# Supplementary Note: Sequence Changes in a Minibinder against a Molybdenum Cofactor Cytidylyltransferase

## Target and site

The target is molybdenum cofactor cytidylyltransferase from Rhodospirillales, possibly a single domain of it. Enzymes of this family attach a cytidine nucleotide to the molybdenum cofactor. The binder is a minibinder of 68 residues.

Target sequence: MAISTVSITAVLLAAGRSRRFGSENKLLADMGGAPMVRRTAERLCAGKAARVVVVVGHEGDRVAAALAGLPVAVVRNARHRDGLASSVRAGLAAVDGDAAGAMMCLADQPLLEPEHYNALIDAFAARPGRILVPYFEGKRGNPVILPAAILGAVLGTALEGGADSGFRVFIDAHPDWVDRLEMGSPAYTIDFDTPRALAALDKANKDGPKDQHLKRAMEP

Starting binder sequence: MSRRGREKRVRYRFIDSNGEEKIDYEFIFFTDNEEERDEFDKNFLRNLAKQYKDDPEIQKWIERLLSQ

Computed backbone of the complex, before any changes:
């Protein structure tokens, strides 16, 4: 079956620290009437991911409260608040034993809609043995999908320290294991702080939380 | 969707024989499906055992948790 019959766990990495003065947590920034982290989790829950796990750290109780009522599991690392490796370790540990892979999602990509996540899951299902990496106009994007068989090796790389993400280092070291997918949308390569994302958030906030019209703003 | 279960919390904390805290995770579930939660916990503990395969104190601790 070439259609999305594999079980993917979405791992939403929401332990990130703010880069802004005044220490506002960008994951809690308003996005059409709800925190951005909640909107991201809602979109993941609305798609084809079989399970959604959210890893929290900095201000973890506030981030977890923003997710109340969603069918997600939240993993909070109470003692390793500044370690990216700790967040990756927790997320990979939470992947189901029967999952075919883990989709490693960032909480600061507000232009991704359920169809964007689903496109990655569908592509992975067609060739599930490879690391799926989205690209747009030559620029590497996120999320990536890691096959279940390699999660232990990716974790070993992340635990060695020195690297920010671990799985990025692993991907760079194994280019022949990568299934590069050219996408039709810049949404995979745009984070919260880009002008395009900020314009889409401004439009969403003016129009309210009626629908997910951000994809129209991003499509050529 | 309209399901509004109680928040459930499970904490896994390990301090080794030197007094060093190695593990402190808290799981927060927004579902009252206990079978799903129990399976999640067992799966997580098994994965932690793989992550700490070279730490016999953590291995023994996880074995005790899984045997409950």
């Amino acid at each position: 079956m070439a259609i999305s019959t594999v079980s993917i766990t979405a791992v939403l990495l929401a332990a990130g620290r703010s880069r802004r003065f005044g220490s506002e947590n960008k994951l809690l920034a308003d996005m059409g009437g709800a925190p951005m982290v909640r909107r991201t989790a809602e979109r993941l829950c609305a798609g084809k991911a079989a399970r959604v796990v959210v890893v929290v750290g900095h201000e973890g109780d506030r981030v977890a409260a923003a997710l109340a009522g969603l069918p997600v599991a939240v993993v909070r690392n109470a003692r390793h608040r500044d370690g990216l490796a700790s967040s990756v370790r927790a997320g990979l540990a939470a992947v189901d034993g029967d999952a075919a892979g883990a989709m490693m999602c960032l909480a600061d990509q507000p232009l991704l809609e359920p169809e964007h996540y689903n496109a990655l899951i569908d592509a992975f299902a067609a060739r599930p043995g490879r690391i799926l990496v989205p690209y747009f106009e030559g620029k590497r994007g996120n999320p990536v999908i890691l096959p279940a068989a390699i999660l232990g090796a990716v974790l070993g790389t992340a635990l060695e320290g020195g690297a920010d993400s671990g799985f990025r280092v692993f991907i760079d070291a194994h280019p022949d294991w990568v299934d590069r997918l050219e996408m039709g949308s810049p949404a995979y390569t745009i984070d919260f702080d880009t002008p395009r994302a900020l314009a889409a958030l401004d439009k969403a906030n003016k129009d309210g939380p009626k629908d997910q019209h951000l994809k129209r703003a991003m499509e050529p | 969707m309209s399901r509004r279960g109680r928040e459930k919390r499970v904490r896994y904390r390990f301090i080794d024989s030197n007094g060093e805290e190695k593990i402190d995770y808290e799981f927060i579930f927004f579902t009252d499906n206990e079978e799903e939660r129990d399976e999640f916990d067992k799966n997580f503990l098994r994965n932690l055992a793989k992550q700490y395969k070279d730490d016999p104190e953590i291995q023994k601790w996880i074995e005790r948790l899984l045997s409950q």

The structures described here are computed models, and every statement about binding is a prediction drawn from a modelled interface, not a measurement.

The site on the target combines a strand running through A73, V74, V75, R76 and N77, the loop from A68 to V72 before it, and a surface around A90, A93 and A94. It is largely greasy, with small alanines and valines, but charged residues lie in and around it: the target's R76, R79 and R89 are positive, and its D61 and D96 are negative.

The starting binder meets this site with two elements. Its strand 2, from D24 to F29, lies along the target's strand, with backbone hydrogen bonds from D24 to A78, E26 to R76 and I28 to V74. Its helix 1 places F40, F44 and N47 over the alanine surface. N43 and N47 use their side chains to hydrogen-bond to the target's backbone, at V95 and G97 and at A93 and V95, respectively. In each round below, one or two mutations were made in the parent, the best design so far.

## F44L

The first round replaced an aromatic residue on the binder's helix 1. In the parent, F44 lay against the target's A93 and A94. F44L was disfavored by the calculation, and the parent stayed as it was. The model gave no reliable placement for L44, so its new contacts cannot be described. Leucine is smaller than phenylalanine and has no ring, so it may have covered the alanine surface less fully.

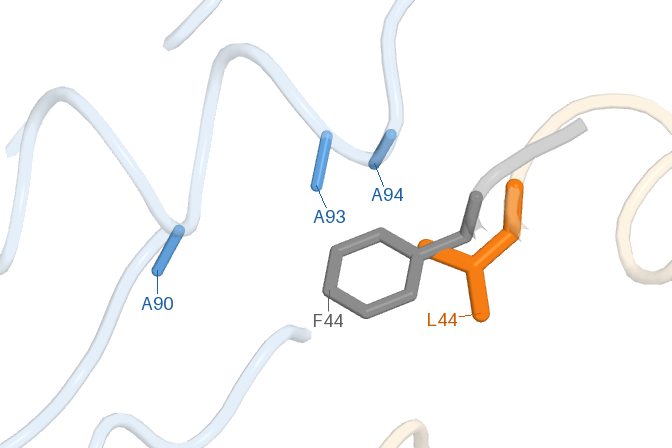
Close-up of F44L, with the old side chain in gray, the new one in orange and the target's A90, A93 and A94 in blue. These views use one predicted model apiece and draw its polar contacts as dashes; the discussion ignores those that don't recur across predictions.

## E26W and Y52Q

This round changed the binder's strand 2 and a loop together. E26 formed a salt bridge with the target's R76 and paired with it through the backbone, although it also sat near the like-charged D61. Y52 made only slight contact with the target's R89. The double mutant was predicted to bind worse than the parent, which was kept. Neither new side chain was placed with confidence. Tryptophan carries no charge to offer R76, which may have contributed, but the round cannot divide the loss between the two mutations.

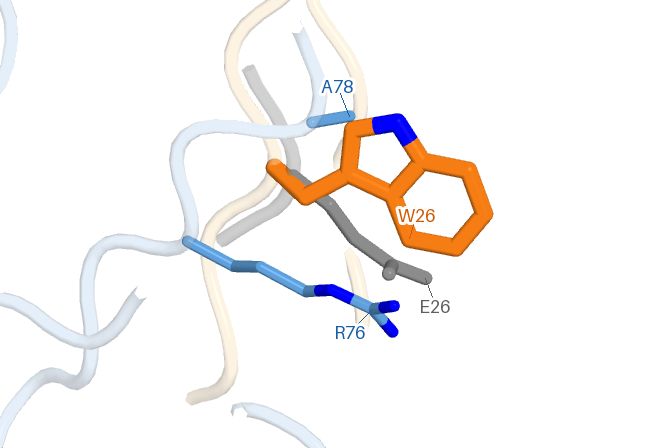
Close-up of E26W, with the target's R76 and A78.

## R6K and D41N

Here both mutations fell outside the contact surface. R6, in a binder loop, and D41, on helix 1, had no lasting contact with the target. The calculation favored the pair, and K6 and N41 were carried forward into a new parent. The replacements did not touch the target either, so the contacts do not explain the gain. R6K preserved a positive charge while D41N removed a negative one, but which of them mattered is unknown.

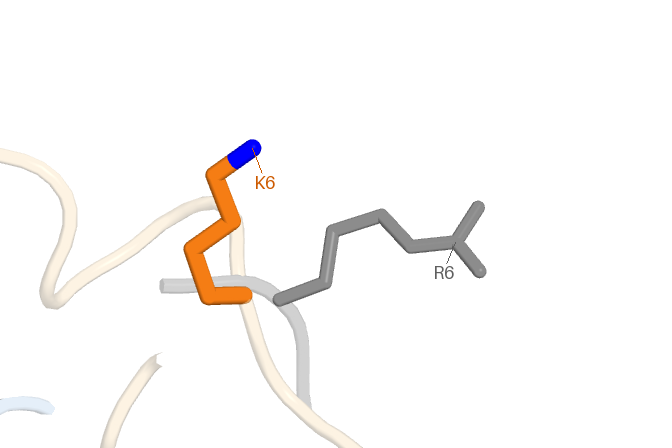
Close-up of R6K, with no target residue near enough to be drawn.

## K22R and D24L

Both of these mutations lay in the binder's strand 2. K22 came only marginally close to the target's R79, while D24 packed against A78 and shared a backbone hydrogen bond with it. The double mutant was predicted to bind far worse, and the parent was retained. No dependable pose was available for R22 or L24. Exchanging a charged aspartate for a greasy leucine is the larger chemical change, but the contacts do not show whether it caused the drop.

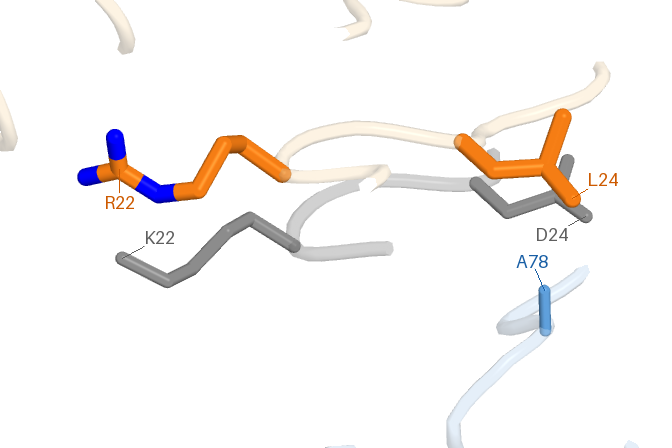
Close-up of D24L and K22R, with the target's A78.

## E21Q and K22S

This round altered the start of the same binder strand and the loop leading into it. In the parent, the backbone of E21 hydrogen-bonded to the target's R79, and K22 lay at the fringe of that arginine. The calculation disfavored the pair, so the parent did not change. The modelled binder shifted, neither new residue kept a lasting target contact, and the binder's R9 lost its salt bridge with the target's D61. Glutamine lacks the negative charge that could attract R79, a possible factor, although K22S changed at the same time.

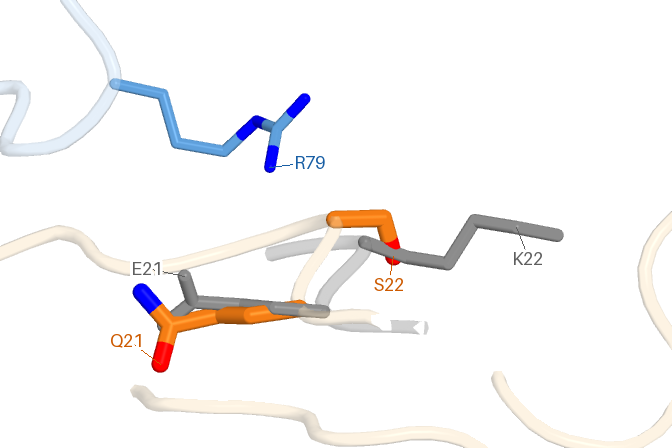
Close-up of E21Q and K22S, with the target's R79.

## E26I and N33D

The strand position facing the target's R76 changed again, this time to isoleucine, alongside a loop mutation. E26 held its salt bridge and backbone pairing with R76; N33 had no steady contact with the target. The combination was predicted to bind far worse than the parent, which went forward unaltered. The variant's pose was too uncertain to read contacts from. The loss of a negative charge opposite R76 is a plausible contributor, but this round alone cannot rule out N33D.

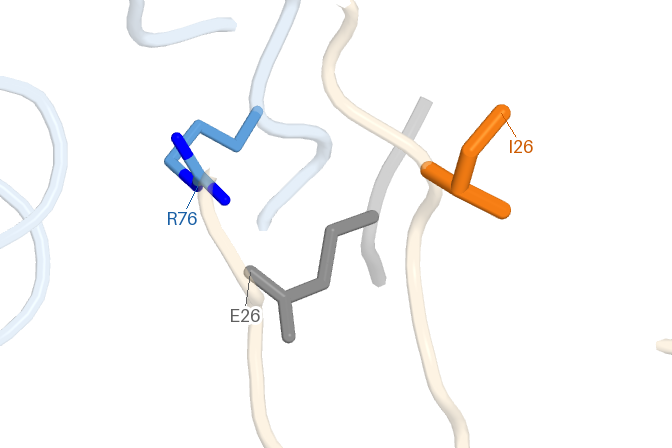
Close-up of E26I, laid onto the earlier design's pose, with the target's R76.

## I28V and N47R

One mutation here was in the binder's strand 2 and the other on helix 1. I28 packed on the target's V74 and paired with its backbone. N47 rested on A93 and used its side chain to hydrogen-bond to the backbone of A93 and V95. The calculation strongly disfavored the double mutant, and the parent remained in place. The new contacts could not be modelled with confidence. Arginine is much larger than asparagine and carries a charge, so it may have fitted poorly in N47's place, but the effect of I28V was not separated.

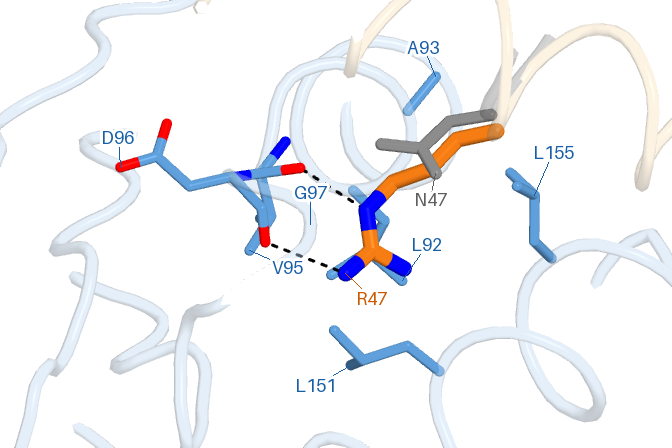
Close-up of N47R, with the target's L92, A93, V95, D96, G97, L151 and L155.

## F27Y

This single mutation added a hydroxyl group to an aromatic ring in the binder's strand 2. F27 packed on the target's V75. F27Y was predicted to bind far worse, leaving the parent unchanged. Y27 had no trustworthy position in the model. The likely difficulty is polarity: the added hydroxyl would sit near a greasy valine.

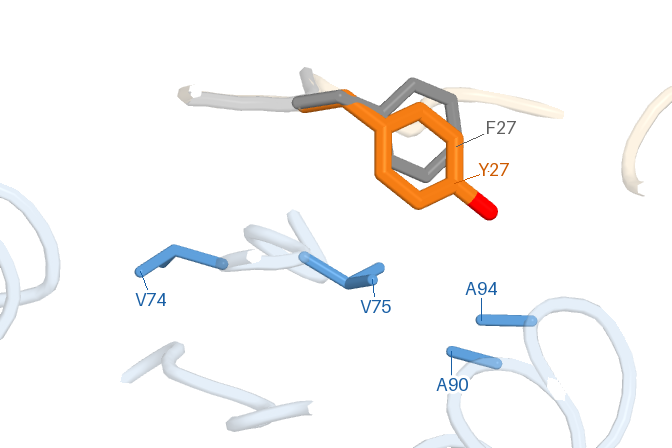
Close-up of F27Y, with the target's V74, V75, A90 and A94.

## E26I

In this round E26I stood alone. The parent's E26 still made the salt bridge and backbone hydrogen bonding with the target's R76, with D61 nearby. The variant was again far worse by prediction, and E26 was kept. Although its pose was uncertain, the result shows that E26I is enough for a large predicted loss without N33D. Isoleucine cannot form a salt bridge with R76, which is the simplest explanation.

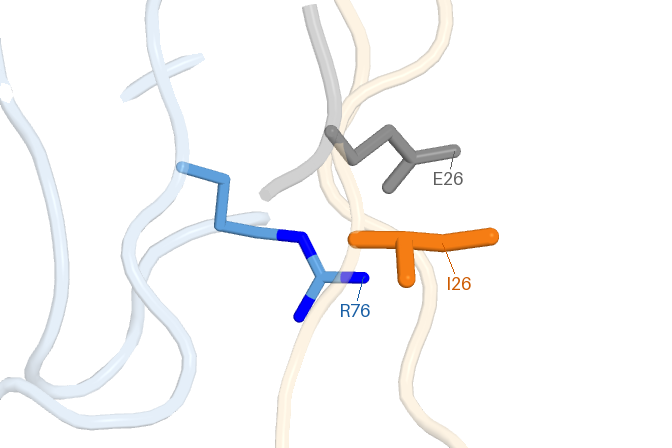
Close-up of E26I alone, laid onto the earlier design's pose, with the target's R76.

## D38R

D38, on the binder's helix 1, had no steady contact with the target. Its replacement reversed the charge from negative to positive. D38R was favored by the calculation, and R38 joined K6 and N41 in the new parent. R38 did not reach the target, but the binder's F40 now packed on the target's V53. That contact accompanied the gain; how a mutation at position 38 produced it is not clear from the model.

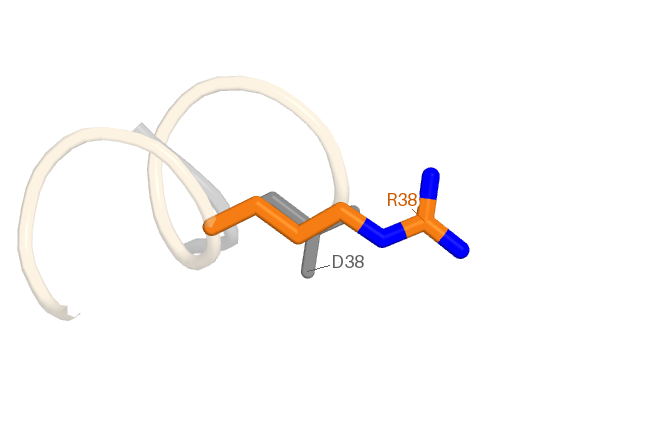
Close-up of D38R, with no target residue near enough to be drawn.

## F27I

Position 27 in the binder's strand 2 changed once more, from an aromatic residue to a smaller, still greasy one. In the parent, F27 packed on the target's V75. F27I was predicted to bind far better, and I27 entered the new parent beside K6, N41 and R38. I27 itself made only light contact with V74. Elsewhere, the binder's E21 and E36 formed salt bridges with the target's R79 and R51, while R9 came near the like-charged R76. The smaller side chain may have let the surrounding interface settle more favorably, since its own contacts do not account for the gain.

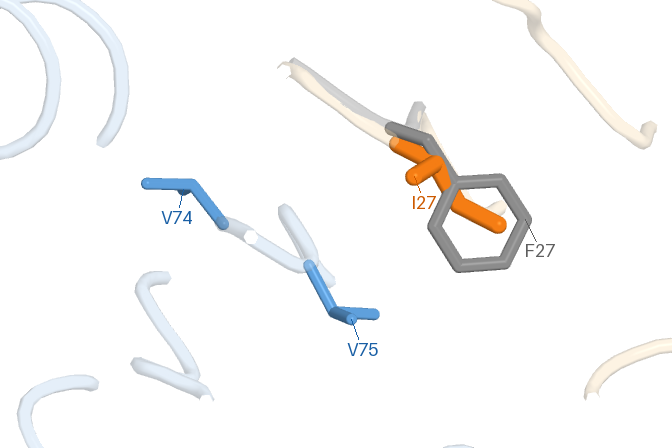
Close-up of F27I, with the target's V74 and V75.

## Y52W

This round exchanged one aromatic residue for another in a binder loop. Y52 packed on the target's R89 and hydrogen-bonded to it. The calculation found Y52W about equal to the parent, and Y52 was retained. W52 kept the packing but not the hydrogen bond. A large aromatic surface against R89 may be enough to hold the prediction level.

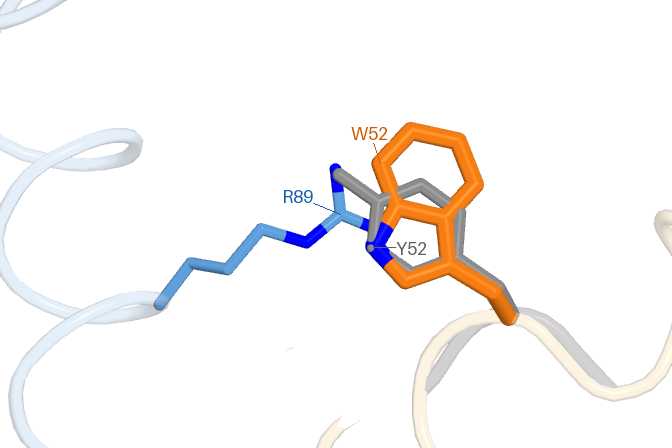
Close-up of Y52W, with the target's R89.

## E21N and I27A

Two positions in the same part of the binder changed together. E21 contacted the target's R79 through both a backbone hydrogen bond and a salt bridge, while I27 lightly touched V74. The pair was predicted to bind worse, and the parent stood. N21 kept the backbone bond but lost the salt bridge, as expected for an uncharged side chain. A27 grazed V74 and V75. The binder's F29 no longer packed on A73, and F30 lost G69 and V72. Either mutation could have contributed.

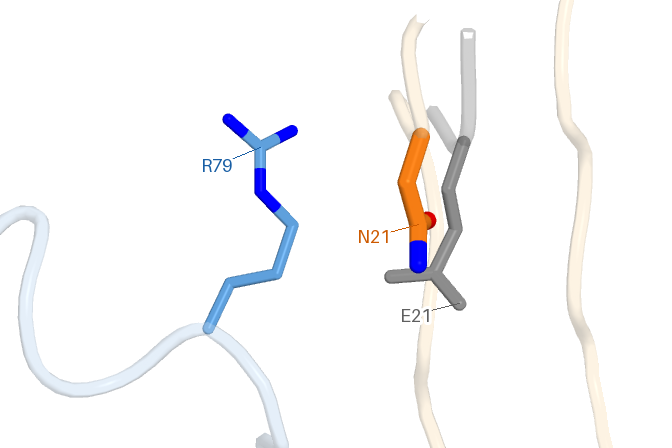
Close-up of E21N, with the target's R79.

## R9L

R9, in the binder's strand 1, formed a salt bridge with the target's D61 while lying near the like-charged R76. R9L was disfavored by the calculation, so R9 remained. L9 had no lasting target contact, and the salt bridge between the binder's E36 and the target's R51 also disappeared. Leucine cannot pair with the charge on D61, which probably explains part of the loss.

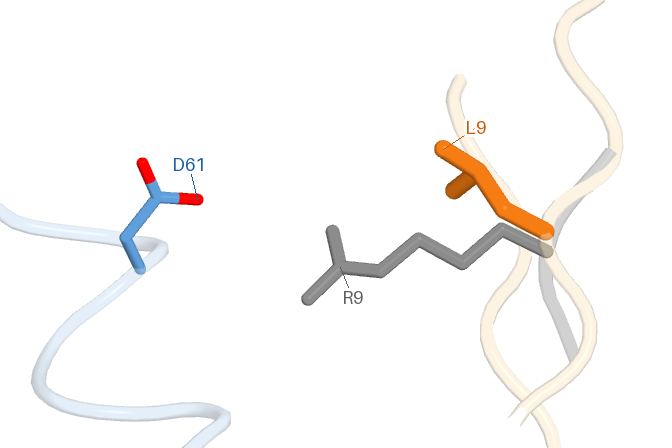
Close-up of R9L, with the target's D61.

## E36D

This mutation shortened an acidic side chain on the binder's helix 1. E36 made a salt bridge with the target's R51. E36D was predicted to bind about as well as the parent, which was left unchanged. D36 preserved the salt bridge, consistent with the two residues sharing the same negative charge.

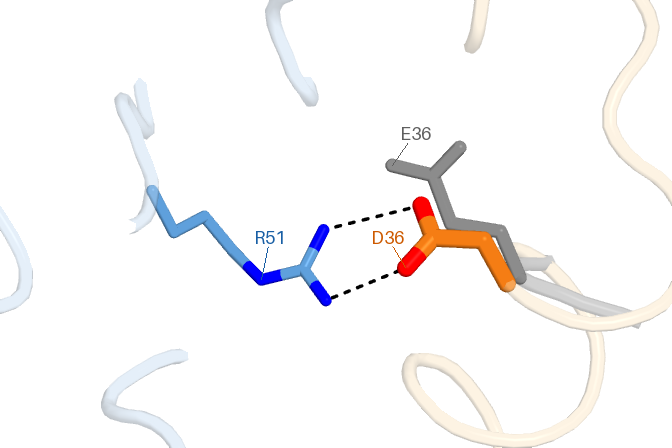
Close-up of E36D, with the target's R51.

## The best design

The best design overall was the parent carrying R6K, D41N, D38R and F27I. It is predicted to bind far better than the starting binder.

Final binder sequence: MSRRGKEKRVRYRFIDSNGEEKIDYEIIFFTDNEEERREFNKNFLRNLAKQYKDDPEIQKWIERLLSQ

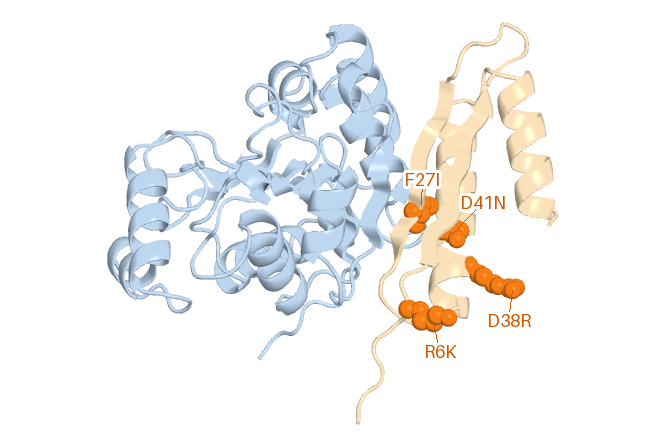
The whole final complex, with the target in pale blue, the binder in pale orange and the side chains that differ from the start as orange spheres.

## What this target wants from a binder

The predictions favor a strand that pairs with the target's V74, R76 and A78, joined to a helix that covers its alanine surface. Charge matters most clearly at binder position 26: an acid there answers R76, and isoleucine alone brought a large predicted loss. At position 9, a positive residue suits D61 better than leucine does. An acid at position 36 suits R51, whether glutamate or aspartate. An acid at 21 is a reasonable choice opposite R79, though both replacements there came with a second mutation.

Position 27 favors greasy isoleucine over phenylalanine, and tyrosine is best avoided. Alanine was tested there only alongside E21N, so its own effect is open. On the helix, phenylalanine is preferred to leucine at 44, near A93 and A94. Asparagine at 47 offers hydrogen bonds to the target's backbone; arginine is a doubtful substitute, having been tried only with I28V. At 52, tyrosine and tryptophan are predicted to serve about equally against R89.

Not every gain came from direct contact. D38R and the R6K and D41N pair helped by prediction without touching the target, for reasons the models leave open. The clearest cautions are to avoid removing a charge that answers one on the target, and to avoid adding polarity where the binder faces its valines.